# Substitutions in a minibinder against an Acidiphilium Hpt domain-containing protein

The target is an Hpt domain-containing protein from Acidiphilium, or possibly one domain of it. Its site is largely helical, mixing hydrophobic side chains with acidic ones.

Target sequence: MTDEPQKHAETLIRTLEDNNHPEHAARFADVLSGNLVGTALLSALRELSDTLMAGVEALDPSAVVALEDFRLSVDRHLTAGGADEPPAAP

Starting 78-residue minibinder: PSEAELAGMPPAARRRVAIKKHYIQMLIYAARLRRALEDYEEAEGNGRRREELLRQIRENIREILINFRIILETIRNA

Here is the predicted structure of the unmutated complex.
Amino acid sequence: MTDEPQKHAETLIRTLEDNNHPEHAARFADVLSGNLVGTALLSALRELSDTLMAGVEALDPSAVVALEDFRLSVDRHLTAGGADEPPAAP
Amino acid sequence: PSEAELAGMPPAARRRVAIKKHYIQMLIYAARLRRALEDYEEAEGNGRRREELLRQIRENIREILINFRIILETIRNA
């Protein structure tokens, strides 16, 4: 319970703004400030983060780390099973 | 860049794209490694969970080293 996905989402938003990705940051902020709560909120943020992962090579290193930290925190929270995501590389 | 975009690049530009791709992968695996190390410390007293986490730690380290080796080979083949 020390790993709060919403805190990681706020860090990701600041990192995206600092690295000249204001449109991505605004999309995350809009979801955070919307009507979703709890698991629905985390799922929506996780799904939105998939669009960032699809273009991850365009992100600065600090944004890549913030993005993965956010996704790991959400996956831990939603699955309760820990890190069972297979590696992407062959 | 897409496969078509890569095919239209000079060799030096293709090498830079490959190096960046593998560097980004190293960063992703490093974040996963950091989390697994934190989980390992938190799992004191749970031997089964610690064994599973050591497996994850080894896998993340392996993936980092694979990507690093590819970067080095890309630089060497320039």

The binder initially engages through its second helix, laying Ile24, Leu27 and Ile28 around target Val64 and pairing Arg32 and Arg34 with target Glu68 and Asp69. Target residues are always identified as such; all others belong to the binder. Nothing here is measured: structures and binding outcomes alike are computed.

## Phenylalanine in place of Tyr29, glutamine in place of Glu63

This variant is set against the starting design, and its predicted binding is about the same. Neither position 29 in the second helix nor position 63 in the third holds a steady target contact before or after, which may explain the indifference. Neither substitution is kept.

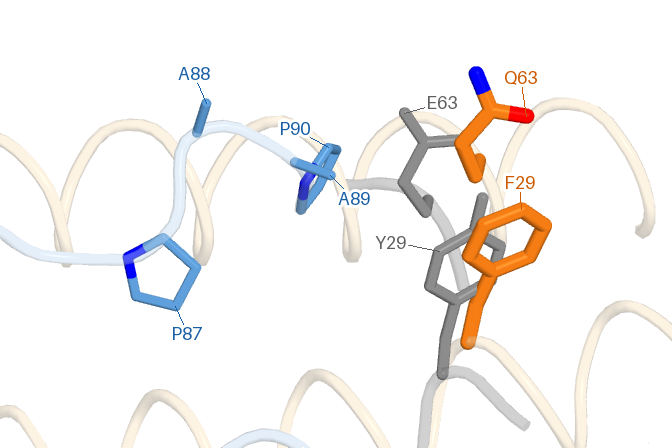
Phe29 and Gln63 (orange) replace Tyr29 and Glu63 (gray), with target Pro87 through Pro90 in blue. Each close-up shows one of several predicted models, with close polar atoms joined by dashes; the text follows the consensus of the predictions, so the two can differ.

## Phenylalanine in place of Tyr29, valine in place of Ala31

In the model, this pair seems favorable to binding, and both substitutions are carried forward. Ala31 touches only target Glu68, whereas valine also reaches target Val65 and Asp69. Ile28 loses target Val64, and Arg35 its salt bridge to target Asp3. Since Phe29 still makes no steady contact, valine's broader packing is the likelier cause, though it is not tested alone.

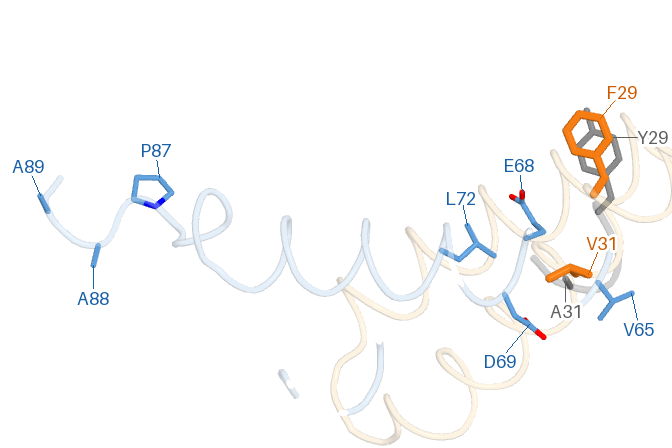
Val31 and Phe29, shown with target Val65, Glu68, Asp69 and Pro87.

## Arginine in place of Lys20, glycine in place of Ala30

Introduced into the best design so far, these substitutions produce a predicted gain in binding, and both are kept. Lys20 hydrogen-bonds to the backbone of target Glu57. Arginine preserves that bond, rests against the same residue and adds a bond to the backbone of target Leu59. Its branched array of hydrogen-bond donors plausibly explains the gain, as position 30 has no steady contact either way.

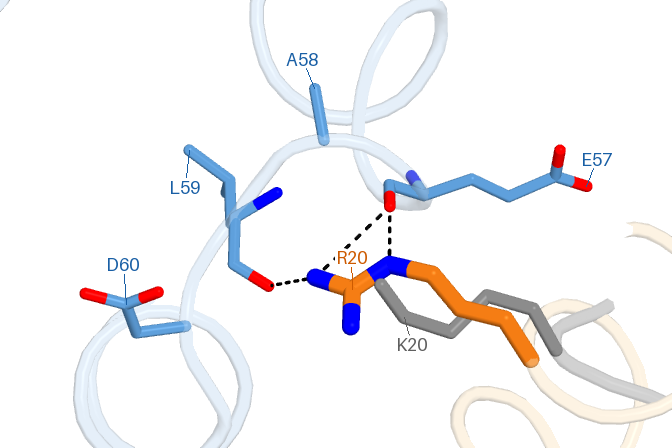
Arginine replacing Lys20, with target Glu57 through Asp60.

## Leucine in place of Ile24, alanine in place of Arg34

Versus the best design so far, this variant is predicted to be much the weaker binder. Ile24 sits against target Val56 and Val64, which the differently branched leucine only grazes, and Leu27 also loses target Val64. Alanine forfeits the salt bridge to target Asp69. Lost packing, lost charge or both could be responsible.

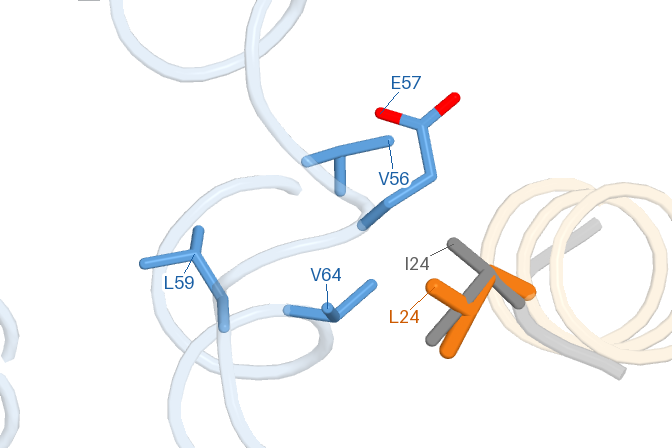
Leucine replacing Ile24, with target Val56, Glu57 and Val64.

## Isoleucine in place of Val31, leucine in place of Asp39

With these substitutions, the modelled association deteriorates sharply, and no reliable pose emerges. Isoleucine may overfill the space valine occupies against target Val65, Glu68 and Asp69, while uncharged leucine cannot reproduce the salt bridge from Asp39 to target Arg76.

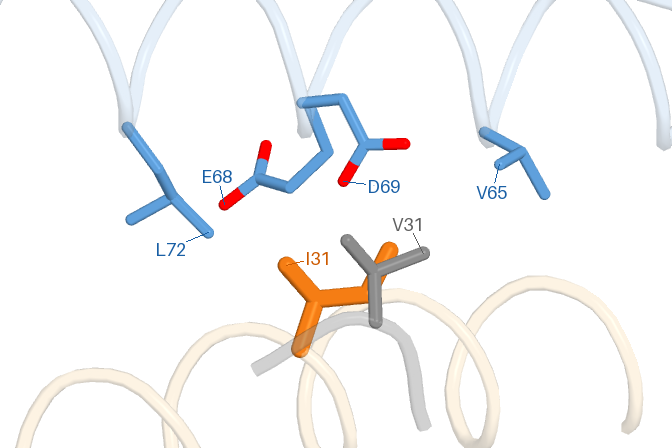
Isoleucine replacing Val31, with target Val65, Glu68 and Asp69.

## Tyrosine in place of Leu27, lysine in place of Arg32

As computed, this binder greatly underperforms the best design so far and cannot be placed with confidence. Leu27 lies on target Pro61 and Val64, where tyrosine may be too bulky. Lysine retains the charge that pairs Arg32 with target Glu68, but perhaps not its fit against that residue and target Leu72.

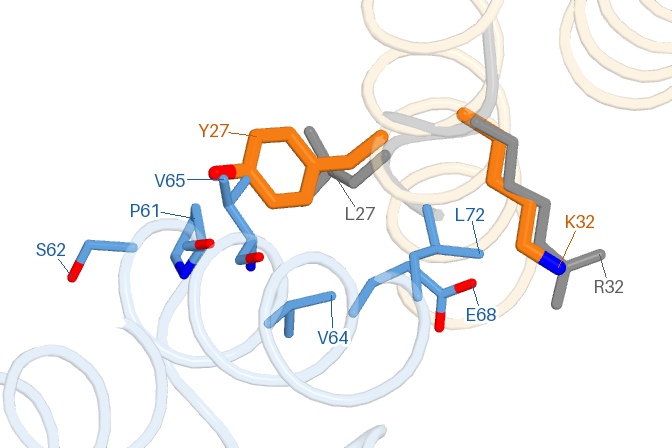
Tyr27 and Lys32 laid onto the earlier pose, with target Pro61, Val64, Glu68 and Leu72.

## Leucine in place of Arg20, tyrosine in place of Ile28

Set against the best design so far, this variant has far inferior predicted binding and an uncertain placement. A leucine side chain cannot donate arginine's hydrogen bonds to target Glu57 and Leu59, and tyrosine may crowd the spot Ile28 fills beside target Glu68.

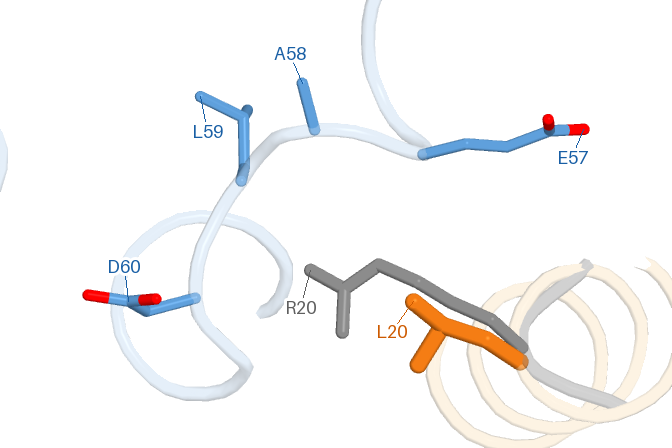
Leu20 overlaid on the earlier pose, with target Glu57 through Asp60.

## Proline in place of Ile28, glutamate in place of Asp39

Placed in the best design so far, this pair seems highly unfavorable to modelled binding. Proline makes similar packing contacts, and glutamate still pairs with target Arg76, so the contacts alone do not explain the result. The pose shifts, however, possibly because proline, lacking a backbone amide hydrogen, distorts the binding helix.

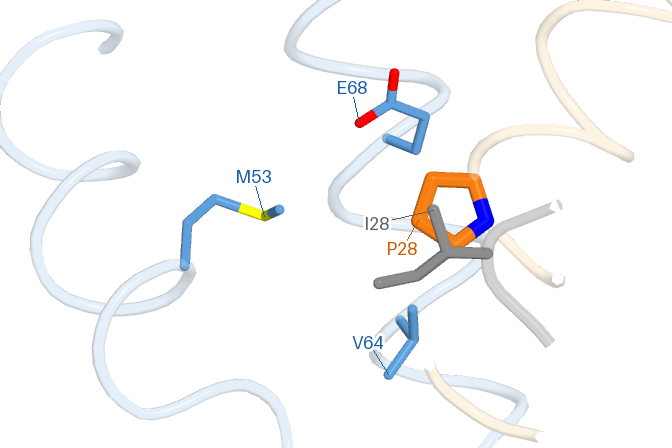
Proline replacing Ile28, with target Met53, Val64 and Glu68.

## Leucine in place of Lys21, aspartate in place of Arg35

These substitutions produce a large predicted loss in binding, leaving no dependable pose. Lys21 ordinarily leans on target Glu57, while Arg35 pairs with target Asp69 and lies along target Leu72. Aspartate might relieve repulsion from target Arg76, but it is short and would probably repel target Asp69 instead.

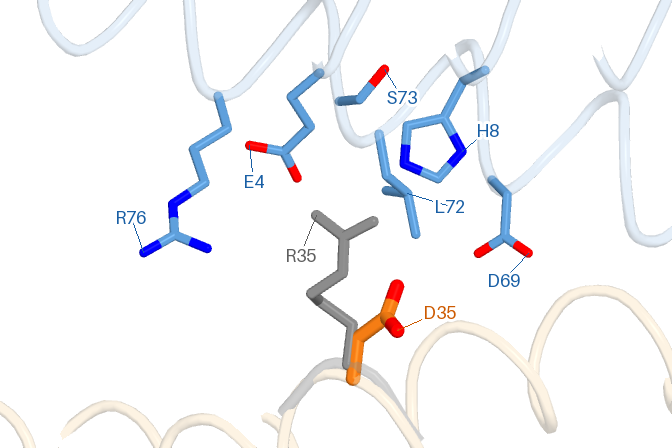
Asp35 laid onto the earlier pose, with target Asp69, Leu72 and Arg76.

## Serine in place of Arg20, glutamate in place of Arg32

Versus the best design so far, this variant is expected to bind far more weakly, and its position is unresolved. Serine is probably too short to reach the backbone of target Glu57 and Leu59. Glutamate reverses the charge facing target Glu68, presumably turning attraction into repulsion.

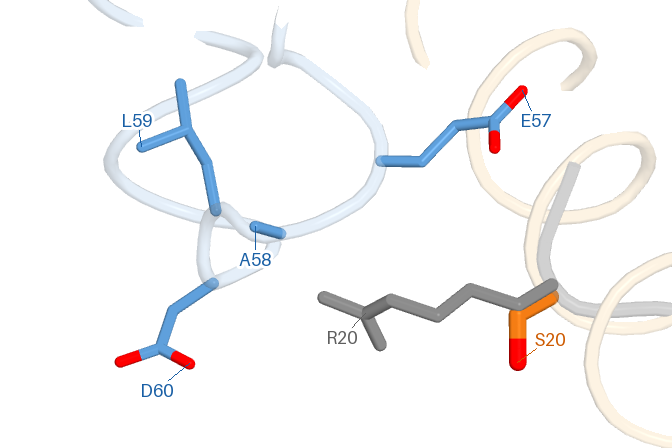
Ser20 overlaid on the earlier pose, with target Glu57 through Asp60.

## Valine in place of Ile24, arginine in place of Glu52

With this pair, the modelled association seems to improve, and both substitutions are carried forward. Valine keeps the packing on target Val56 and Val64, perhaps because, like isoleucine and unlike leucine, it branches next to the backbone. Arg35 gains a hydrogen bond to the backbone of target Asp69. Position 52, in the third helix, has no steady contact before or after, although a positive charge could suit this acidic target at a distance. Either substitution may contribute.

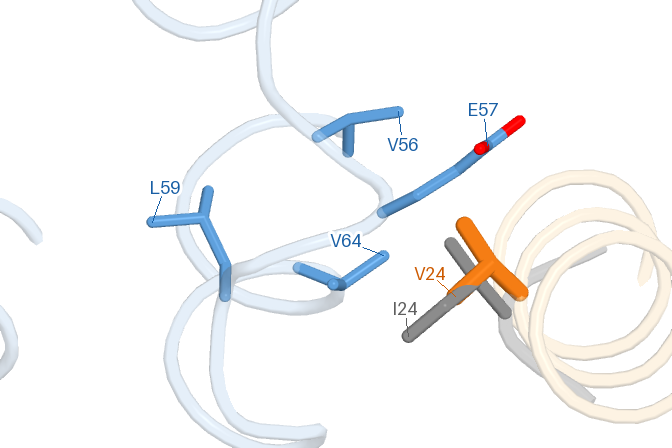
Valine replacing Ile24, with target Val56 and Val64.

## Glutamate in place of Lys21, valine in place of Arg49

This binder is predicted to underperform the best design so far. Glu21 still touches target Glu57, but now brings like charges together. In the third helix, Arg49 forms a salt bridge with target Asp84, whereas valine merely brushes target Glu85. Added packing between Arg32 and target Glu68 apparently does not offset the poorer charge match.

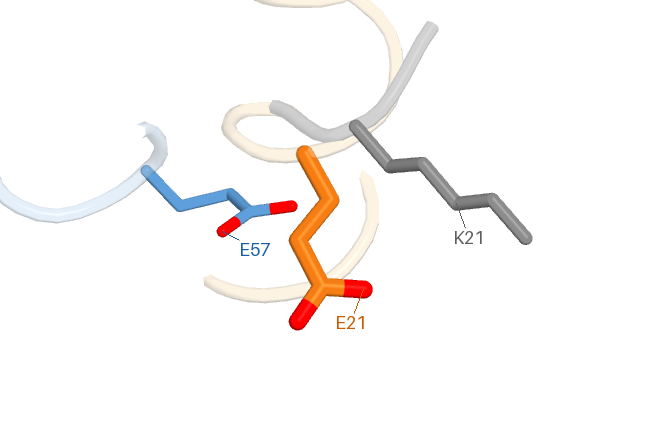
Glutamate replacing Lys21, with target Glu57.

## Asparagine in place of Leu27, tyrosine in place of Arg32

Compared with the best design so far, this variant's computed binding is far inferior, with no trustworthy pose. Polar asparagine is probably a poor partner for target Pro61 and Val64. Arg32 by now pairs with target Glu68, contacts target Leu72, Pro87 and Pro90, and bonds to the backbone of target Ala88, a network tyrosine is unlikely to sustain.

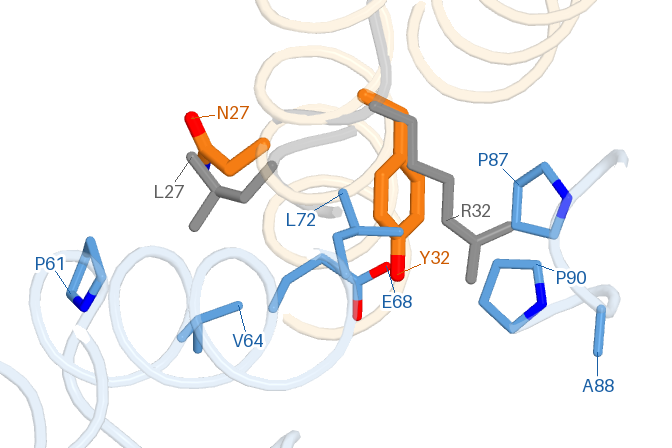
Asn27 and Tyr32 laid onto the earlier pose, with target Pro61, Val64, Glu68 and Pro87.

## Leucine in place of Arg32, tyrosine in place of Arg34

The model suggests that these substitutions are strongly unfavorable to binding, and it cannot position the binder reliably. The arginines form salt bridges with target Glu68 and Asp69, respectively, and neutral replacements likely leave this acidic patch poorly compensated.

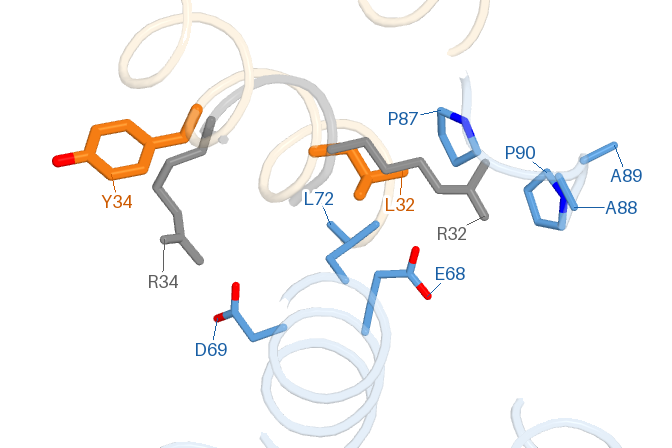
Leu32 and Tyr34 overlaid on the earlier pose, with target Glu68, Asp69 and Leu72.

## Leucine in place of Arg20, asparagine in place of Gln56

Introduced into the best design so far, this pair produces a large predicted loss in binding and no settled pose. Leucine again removes the donors that reach target Glu57 and Leu59. Gln56, in the third helix, bonds to the backbone of target Asp84, and asparagine, one carbon shorter, may not span that distance.

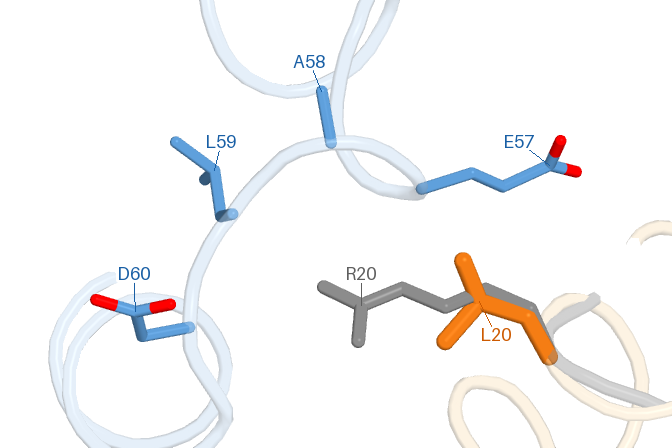
Leu20 laid onto the earlier pose, with target Glu57 through Asp60.

## Lysine in place of Ile28, alanine in place of Arg35

Versus the best design so far, this variant is modelled as a much weaker binder. Lysine keeps contact with target Glu68 but exchanges target Pro90 for target Met53. Alanine gives up both the salt bridge and the hydrogen bond to target Asp69 and scarcely reaches target Leu72. These losses seem to outweigh a new salt bridge between Arg52 and target Glu85.

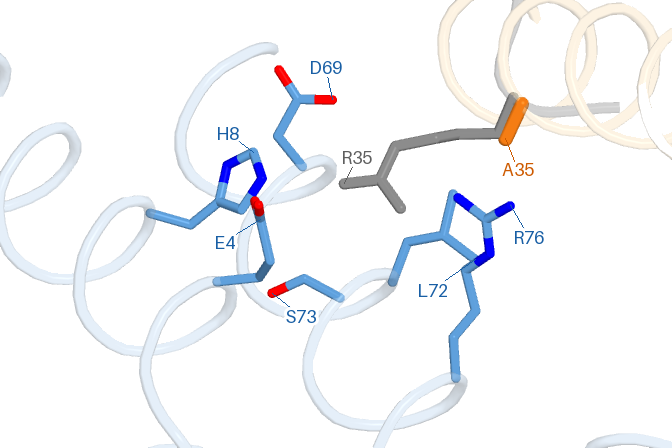
Alanine replacing Arg35, with target Asp69, Leu72 and Arg76.

## Glutamate in place of Lys21, lysine in place of Leu27

With these substitutions, the predicted association deteriorates greatly, and the binder adopts a different pose. Position 21 loses target Glu57, and position 27 leaves target Pro61 and Val64 to skim target Ser33, Gly34 and Asn35. The cost of burying a charge on a hydrophobic patch, along with repulsion at Glu21, may drive the move.

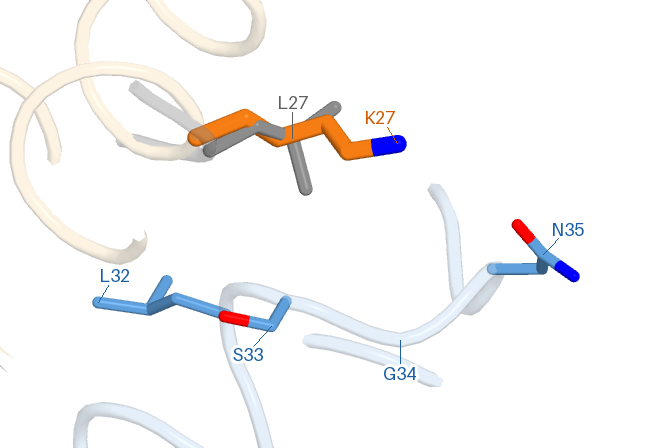
Lysine replacing Leu27, with the old binder laid onto the new pose and target Leu32 through Asn35.

## The resulting design and the target's preferences

The best design overall carries Arg20, Val24, Phe29, Gly30, Val31 and Arg52. It is predicted to bind far better than the starting design, through a confidently modelled interface.

Final sequence: PSEAELAGMPPAARRRVAIRKHYVQMLIFGVRLRRALEDYEEAEGNGRRRERLLRQIRENIREILINFRIILETIRNA

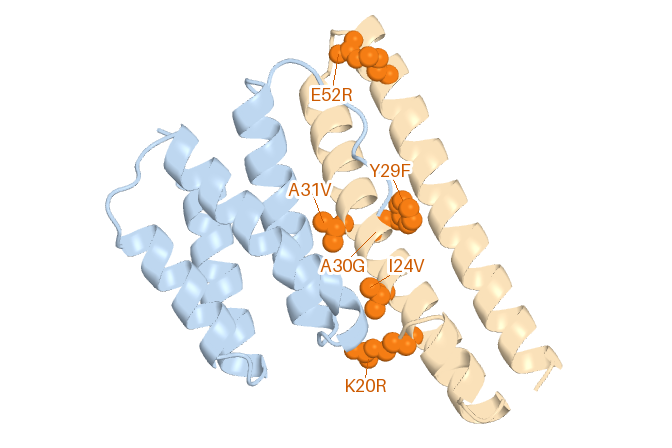
The final complex, with the target pale blue, the binder pale orange and the substituted side chains as orange spheres.

The predictions favor a second helix with a compact aliphatic center: valine at 24 against target Val56 and Val64, leucine at 27 on target Pro61 and Val64, isoleucine at 28 by target Glu68, and valine at 31 among target Val65, Glu68 and Asp69.

Around that center they favor arginines, at 20 for the backbone of target Glu57 and Leu59, at 32 for target Glu68, and at 34 and 35 for target Asp69. Lys21 rests on target Glu57, and Asp39 answers target Arg76. The target's tail offers further contacts, with Gln25, Ile28, Phe29 and Arg32 around target Pro90, and Arg49 and Gln56 holding target Asp84.

The predictions disfavor designs that remove these arginines, put acids opposite the target's acids, or bring bulkier, polar or helix-breaking residues into the center. Because every design changes two residues, each preference at a single position remains an inference.